Engineer: The target is a Dabb family protein from Actinomycetes: MSIRHIVLFKFRSGVTWADPRVAEAARMSKSHGQHIDEIQEWWAGPDVYRRDNSYDFAVMGLFADHDALSRYQAHPHHQKGTVLWRELATWIVLDLDEERARQETS

The starting nanobody, numbered sequentially along its chain, is: QVQLQESGGGLVQAGGSLRLSCAASAALFSRYTMGWYRQAPGKERAAAAAATSDGDTYAADSVKGRFTISRDNAKNTVYLQMNSLKPEDTAVYYCAAFRYYDSVQTYWGQGTQVTVSS

Computed backbone of the complex, before any changes:
């Protein structure tokens, strides 16, 4: 079962894209796809619509199975990303069954 | 439950060095990501350096080449060696512990003051 991994980041009060710490954290997160072999697909980028309930930044990954996702989460490169984000943002996670989520009929 | 105690802060001249220590009271200390965060006057607390549970290390761009984190899992202790200190390194330094998958729970020490005079 392939897993679509989605993470949404909300900046803490007073934190903006002008903060060089945010640029460093986002760069680290974007680079996960080049450093973590378990990642099959990787996207990262800011929210552009900017409604009241918008988050600020997202990553999305594709993983072959639950074990691959678990190895990614424990990977040192991912852990470094969590260090950078911890005082800049909060985040929430959603993990989908990729094949089931693609189906349009019941 | 994790309790953290920092030590080694103080007053130092620019260009000088300090070594911070953080003693942890934690079962399974080796499984935690350990970090040093700092809060300069009028600024938000920010990551300075970290040691992953696998023993890899990270230093923020502002301190890279000057600060080195290390951990001793046998002593449940993490260290921050700070060299070539600058007045802008003046801050309260906090030891932190967390599991990389836990977006909510961070354990913090009380902080130790580092003051770098020109």

Where does it sit?

Analyst: Mainly on the target's helical stretch from Gln73 to Glu87, with further contacts around Arg21 to Met28 and at Trp91. The binder uses CDR2, CDR3, part of its framework and Thr33 of CDR1. All structures and binding effects here are computed predictions, with no experimental measurements behind them.

Engineer: What happens with binder mutations Thr57 to Leu in CDR2 and Ser103 to Val in CDR3?

Analyst: The pair is inferior to the start by the score. Thr57's backbone hydrogen-bonds to target Lys80, and Ser103 rests against target Trp91. The greasier variant has no reliable pose, so the cause is unclear.

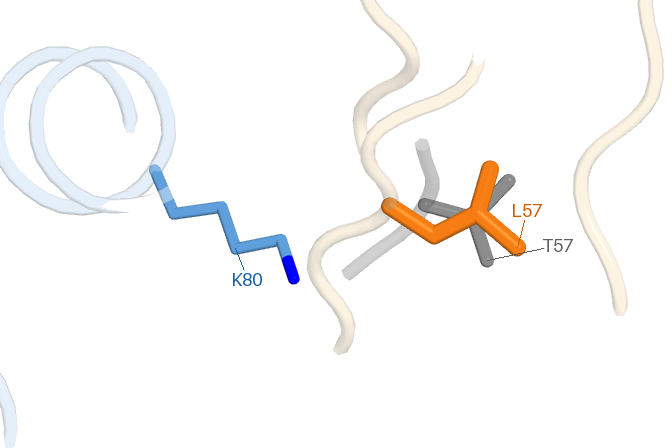
Thr57 to Leu near target Lys80, overlaid on the earlier pose, with the old side chain gray, the new one orange and target residues blue. These views use one predicted model apiece and draw its polar contacts as dashes; the discussion ignores those that don't recur across predictions.

Engineer: And Arg99 to Lys with Tyr100 to Asp, in CDR3?

Analyst: Also inferior by the score, with an uncertain placement. Arg99 only grazes target Arg86, whereas Tyr100 lies against target Gln73, Ala74 and Gln79. A short acid may cover that patch poorly, though neither mutation is tested alone.

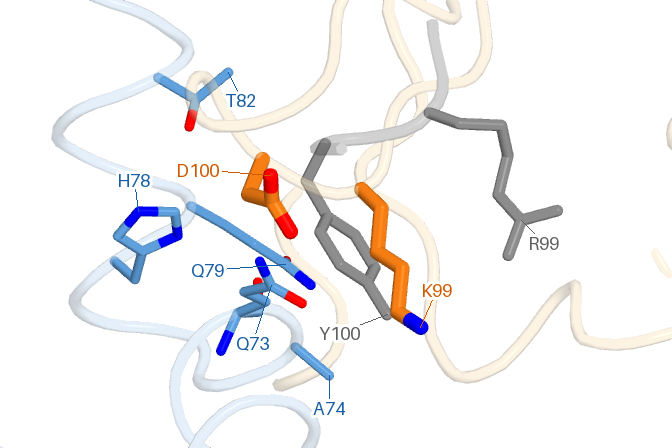
Tyr100 to Asp and Arg99 to Lys, with target Gln73, Ala74 and Gln79.

Engineer: What about Thr52 to Ile in CDR2?

Analyst: It is superior by the score and becomes the best design so far. Thr52 touches target Pro76 and Gln79; Ile52 keeps only Gln79. Binder Tyr37, Glu44 and Tyr58 gain contacts with target Arg86, Arg21 and Val83, respectively. Binder Asp61 no longer crowds the like-charged target Glu24, though Thr57 loses its hydrogen bond. The benefit may come from this resettling.

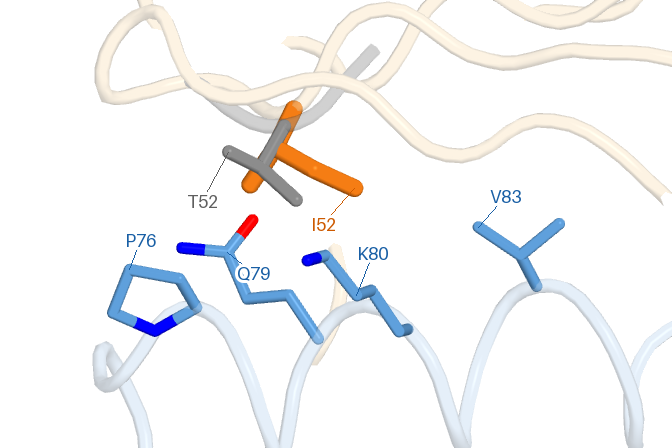
Thr52 to Ile among target Pro76, Gln79, Lys80 and Val83.

Engineer: On that design, Tyr100 to Phe and Ser103 to Thr?

Analyst: The score marks this far inferior. Tyr100 loses its hydroxyl, and Ser103, here hydrogen-bonded to the backbone of target Trp91, gains a methyl. Either could disturb a close fit, but there is no dependable pose to check.

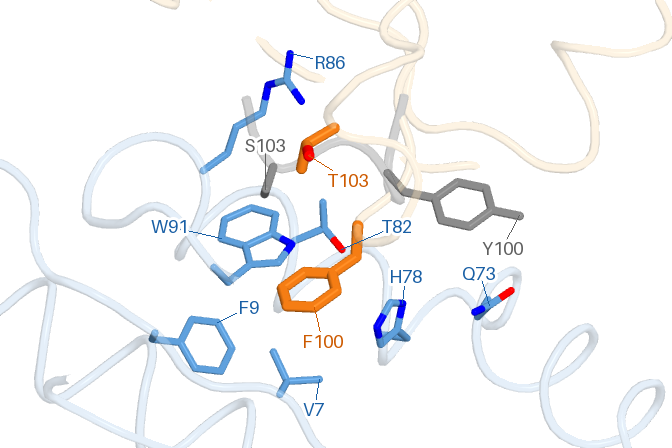
Tyr100 to Phe and Ser103 to Thr, with target residues including Gln73 and Trp91.

Engineer: Phe98 to Leu with Asp102 to Ser, both in CDR3?

Analyst: Far inferior by the score, and not placed with confidence. Phe98 lies against target Thr82, Val83 and Arg86, while Asp102's backbone bonds to Arg86. Leucine may not replace the flat ring, but removing the acid could matter too.

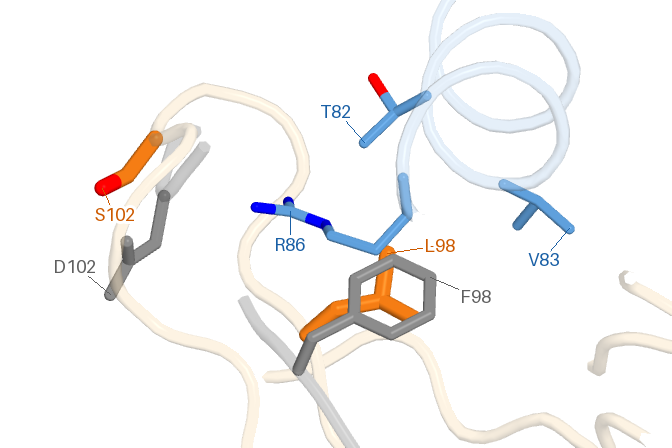
Phe98 to Leu and Asp102 to Ser beside target Thr82, Val83 and Arg86.

Engineer: Phe98 to Glu alone?

Analyst: By the score it is far inferior, with no settled pose. Glutamate could in principle pair with target Arg86, but apparently cannot substitute for a ring covering Thr82 and Val83 as well.

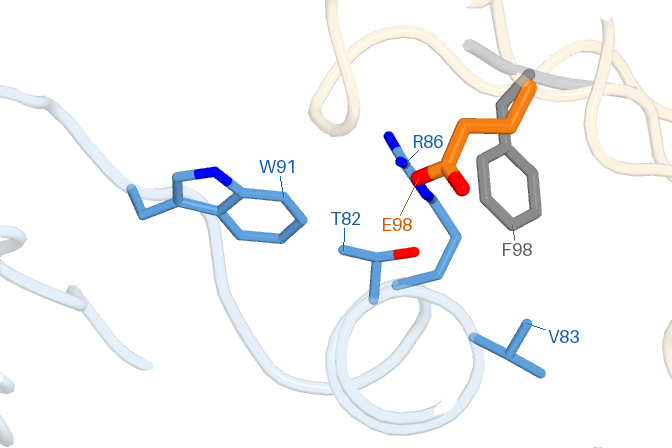
Phe98 to Glu, overlaid on the earlier pose, near target Thr82, Val83 and Arg86.

Engineer: How does Phe98 to Leu fare with Val104 to Thr?

Analyst: Again far inferior by the score, with the pose in doubt. Val104 hardly reaches target Arg86, so suspicion falls on the leucine shared by both pairings.

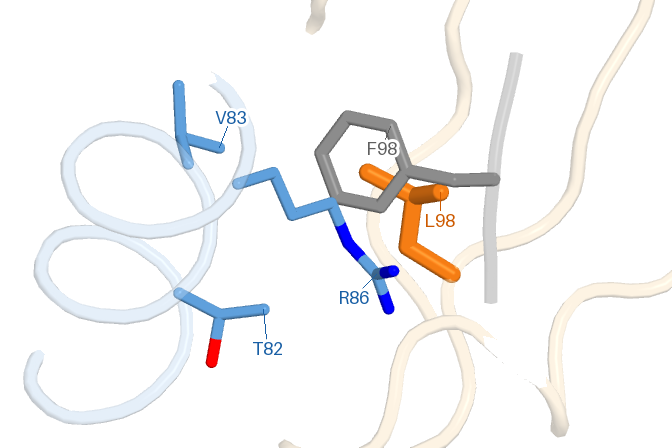
Phe98 to Leu beside target Thr82, Val83 and Arg86.

Engineer: In CDR2, Ser53 to Tyr and Tyr58 to Phe?

Analyst: This round is superior by the score, and both mutations carry forward. Ser53 hydrogen-bonds to target Gln79; Tyr53 instead lies against Ala74, Pro76 and Gln79 and bonds to Ala74's backbone. Phe58 gives up tyrosine's bond to target Glu24, keeps Val83 and Leu84, and adds Lys80. Broader packing plausibly outweighs the lost bonds.

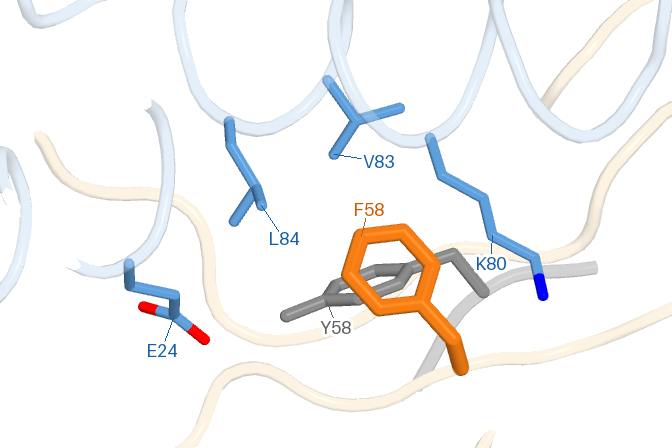
Tyr58 to Phe among target Glu24, Lys80, Val83 and Leu84.

Engineer: Then Ala50 to Val with Phe58 to Ile?

Analyst: It is far inferior by the score to the best design so far. CDR2's Val50 touches target Val83 as alanine does, but Ile58 misses Leu84. In the framework, Tyr37 loses its bond to target Val83's backbone, and Arg45 its salt bridge to target Glu87. The branched side chains may shift the binder's seating.

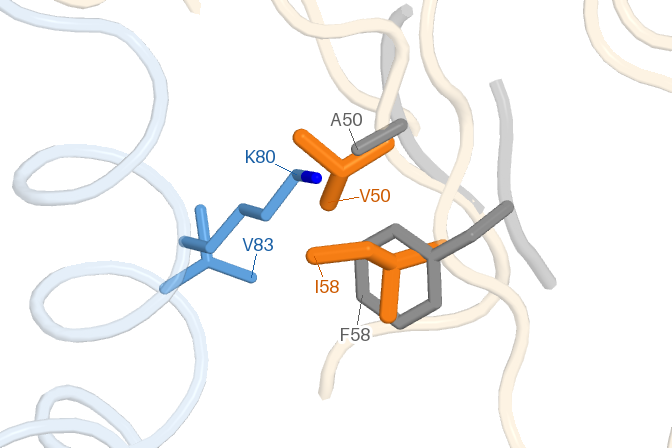
Phe58 to Ile and Ala50 to Val near target Lys80 and Val83, with the old binder overlaid on the new pose.

Engineer: And simply returning Phe58 to Tyr?

Analyst: Far inferior by the score. The bond to target Glu24 returns and the ring keeps its contacts, but binder Ile52 loses target Lys80, and Tyr53 loses target Ala74. The hydroxyl seems to shift CDR2. This isolates a preference for Phe58, at least alongside Tyr53.

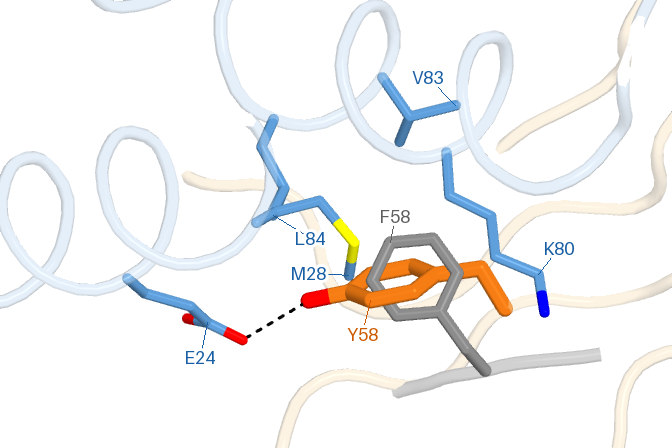
Phe58 to Tyr among target Glu24, Met28, Lys80, Val83 and Leu84.

Engineer: Phe98 to Asp with Ser103 to Gln?

Analyst: The score rates it far inferior, and no trustworthy pose emerges. Ser103's backbone here bonds to target Arg86. Glutamine's bulk may interfere, but trading the ring on Val83 for an acid echoes the glutamate result.

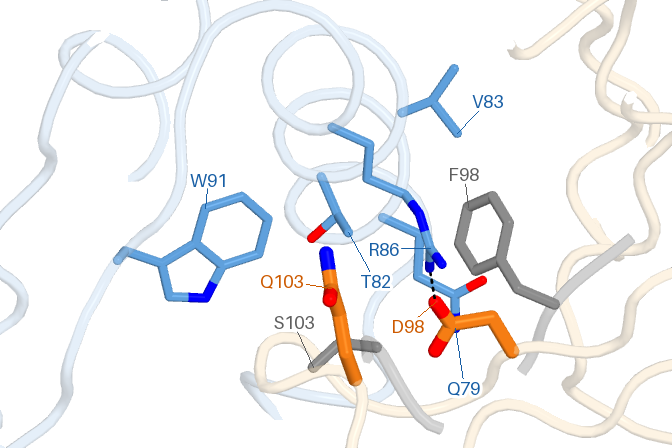
Phe98 to Asp and Ser103 to Gln, with target Thr82, Val83, Arg86 and Trp91.

Engineer: Phe58 to Pro and Ala59 to Arg?

Analyst: These are far inferior by the score, with the placement unresolved. Ala59 has no lasting target contact. Proline removes the ring against target Lys80, Val83 and Leu84 and may distort CDR2, making it the likelier cause.

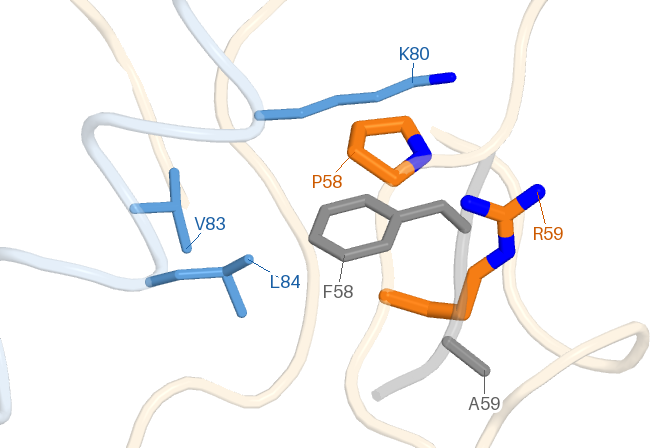
Phe58 to Pro and Ala59 to Arg near target Lys80, Val83 and Leu84.

Engineer: Ile52 to Thr with Phe98 to Tyr?

Analyst: Far inferior by the score, without a convincing pose. Ile52 by now touches target Pro76, Gln79 and Lys80. Reverting it undoes an earlier gain, while Tyr98 adds a hydroxyl to the ring on target Val83. Either could contribute.

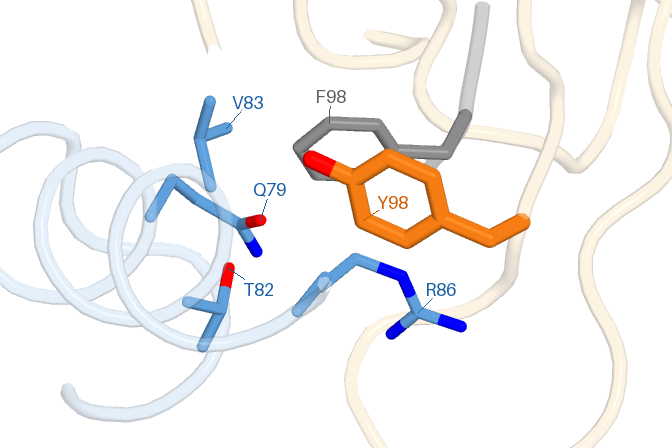
Phe98 to Tyr near target Gln79, Thr82, Val83 and Arg86.

Engineer: In CDR3, Val104 to Arg and Gln105 to Lys?

Analyst: The pair is superior by the score and joins the best design so far. Arg104, like valine, only brushes target Arg86. Gln105 has no steady contact, whereas Lys105 bonds to Arg86 through its backbone. Binder Glu44 gains target Val15 and Arg21, while Tyr53 trades its Ala74 contacts and Gln79 packing for a backbone bond to Gln79. Neither new charge forms a salt bridge with the target, so the effect may be through loop shape.

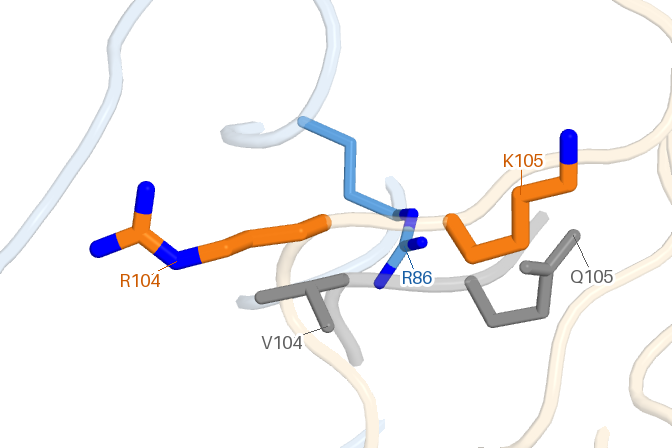
Val104 to Arg and Gln105 to Lys beside target Arg86.

Engineer: Phe98 to Tyr by itself?

Analyst: By the score, far inferior, and the pose is unreliable. Phe98 here lies against target Val83 and Arg86. An added hydroxyl is enough for the setback, suggesting a snug spot unsuited to a polar tip.

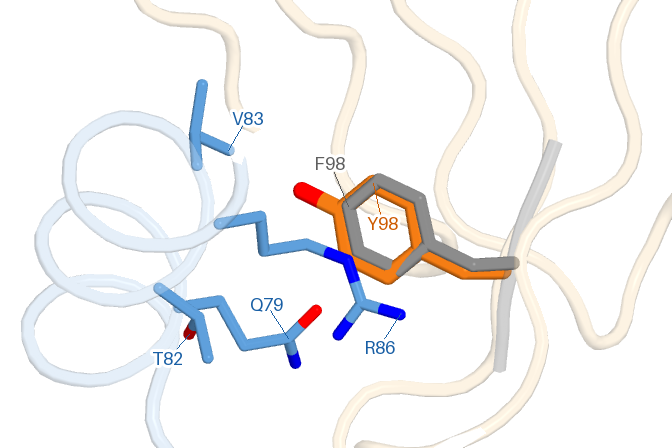
Phe98 to Tyr beside target Thr82, Val83 and Arg86.

Engineer: Ala50 to Val with Asp102 to Glu?

Analyst: This is far inferior by the score and lacks a credible pose. Valine may crowd target Val83, where alanine already makes contact, or glutamate may upset the backbone bond from position 102 to target Arg86.

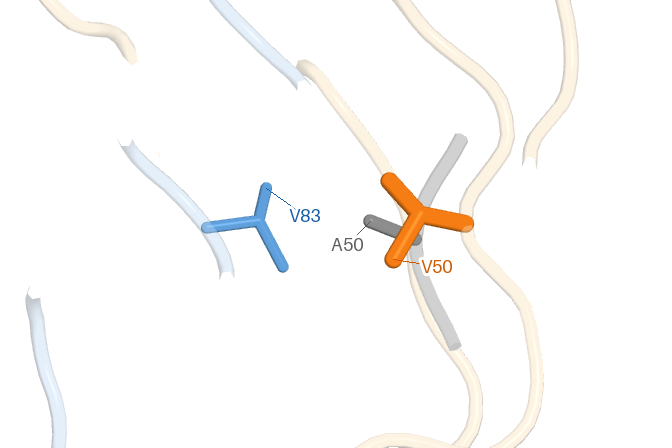
Ala50 to Val next to target Val83.

Engineer: Which design is best overall?

Analyst: The one carrying Ile52, Tyr53, Phe58, Arg104 and Lys105. It is far superior to the start by the score, with a confidently predicted interface: QVQLQESGGGLVQAGGSLRLSCAASAALFSRYTMGWYRQAPGKERAAAAAAIYDGDTFAADSVKGRFTISRDNAKNTVYLQMNSLKPEDTAVYYCAAFRYYDSRKTYWGQGTQVTVSS

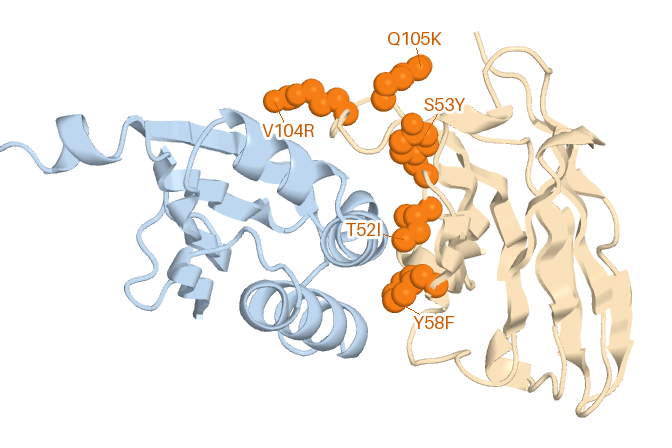
The final complex, target pale blue and binder pale orange, with side chains that differ from the start as orange spheres.

Engineer: What does this target want from a binder?

Analyst: The predictions favor plain phenyl rings around target Val83: binder Phe58 toward Lys80 and Leu84, and Phe98 toward Arg86. They also favor nonpolar Ile52 by target Pro76 and Gln79. Tyr53, Arg104 and Lys105 belong to superior pairs but earn no individual credit.

On paired evidence only, they favor keeping Ala50 and Ser103 small, Tyr100 against target Gln73 and Ala74, and Asp102 by Arg86. The framework contributes too, with Tyr37 bonded to target Val83's backbone, and salt bridges from Arg45 to target Glu87 and Asp61 to target Arg27.

The clearest things to avoid are an acid at binder position 98 and a hydroxyl on either phenyl ring, even where it offers a new hydrogen bond.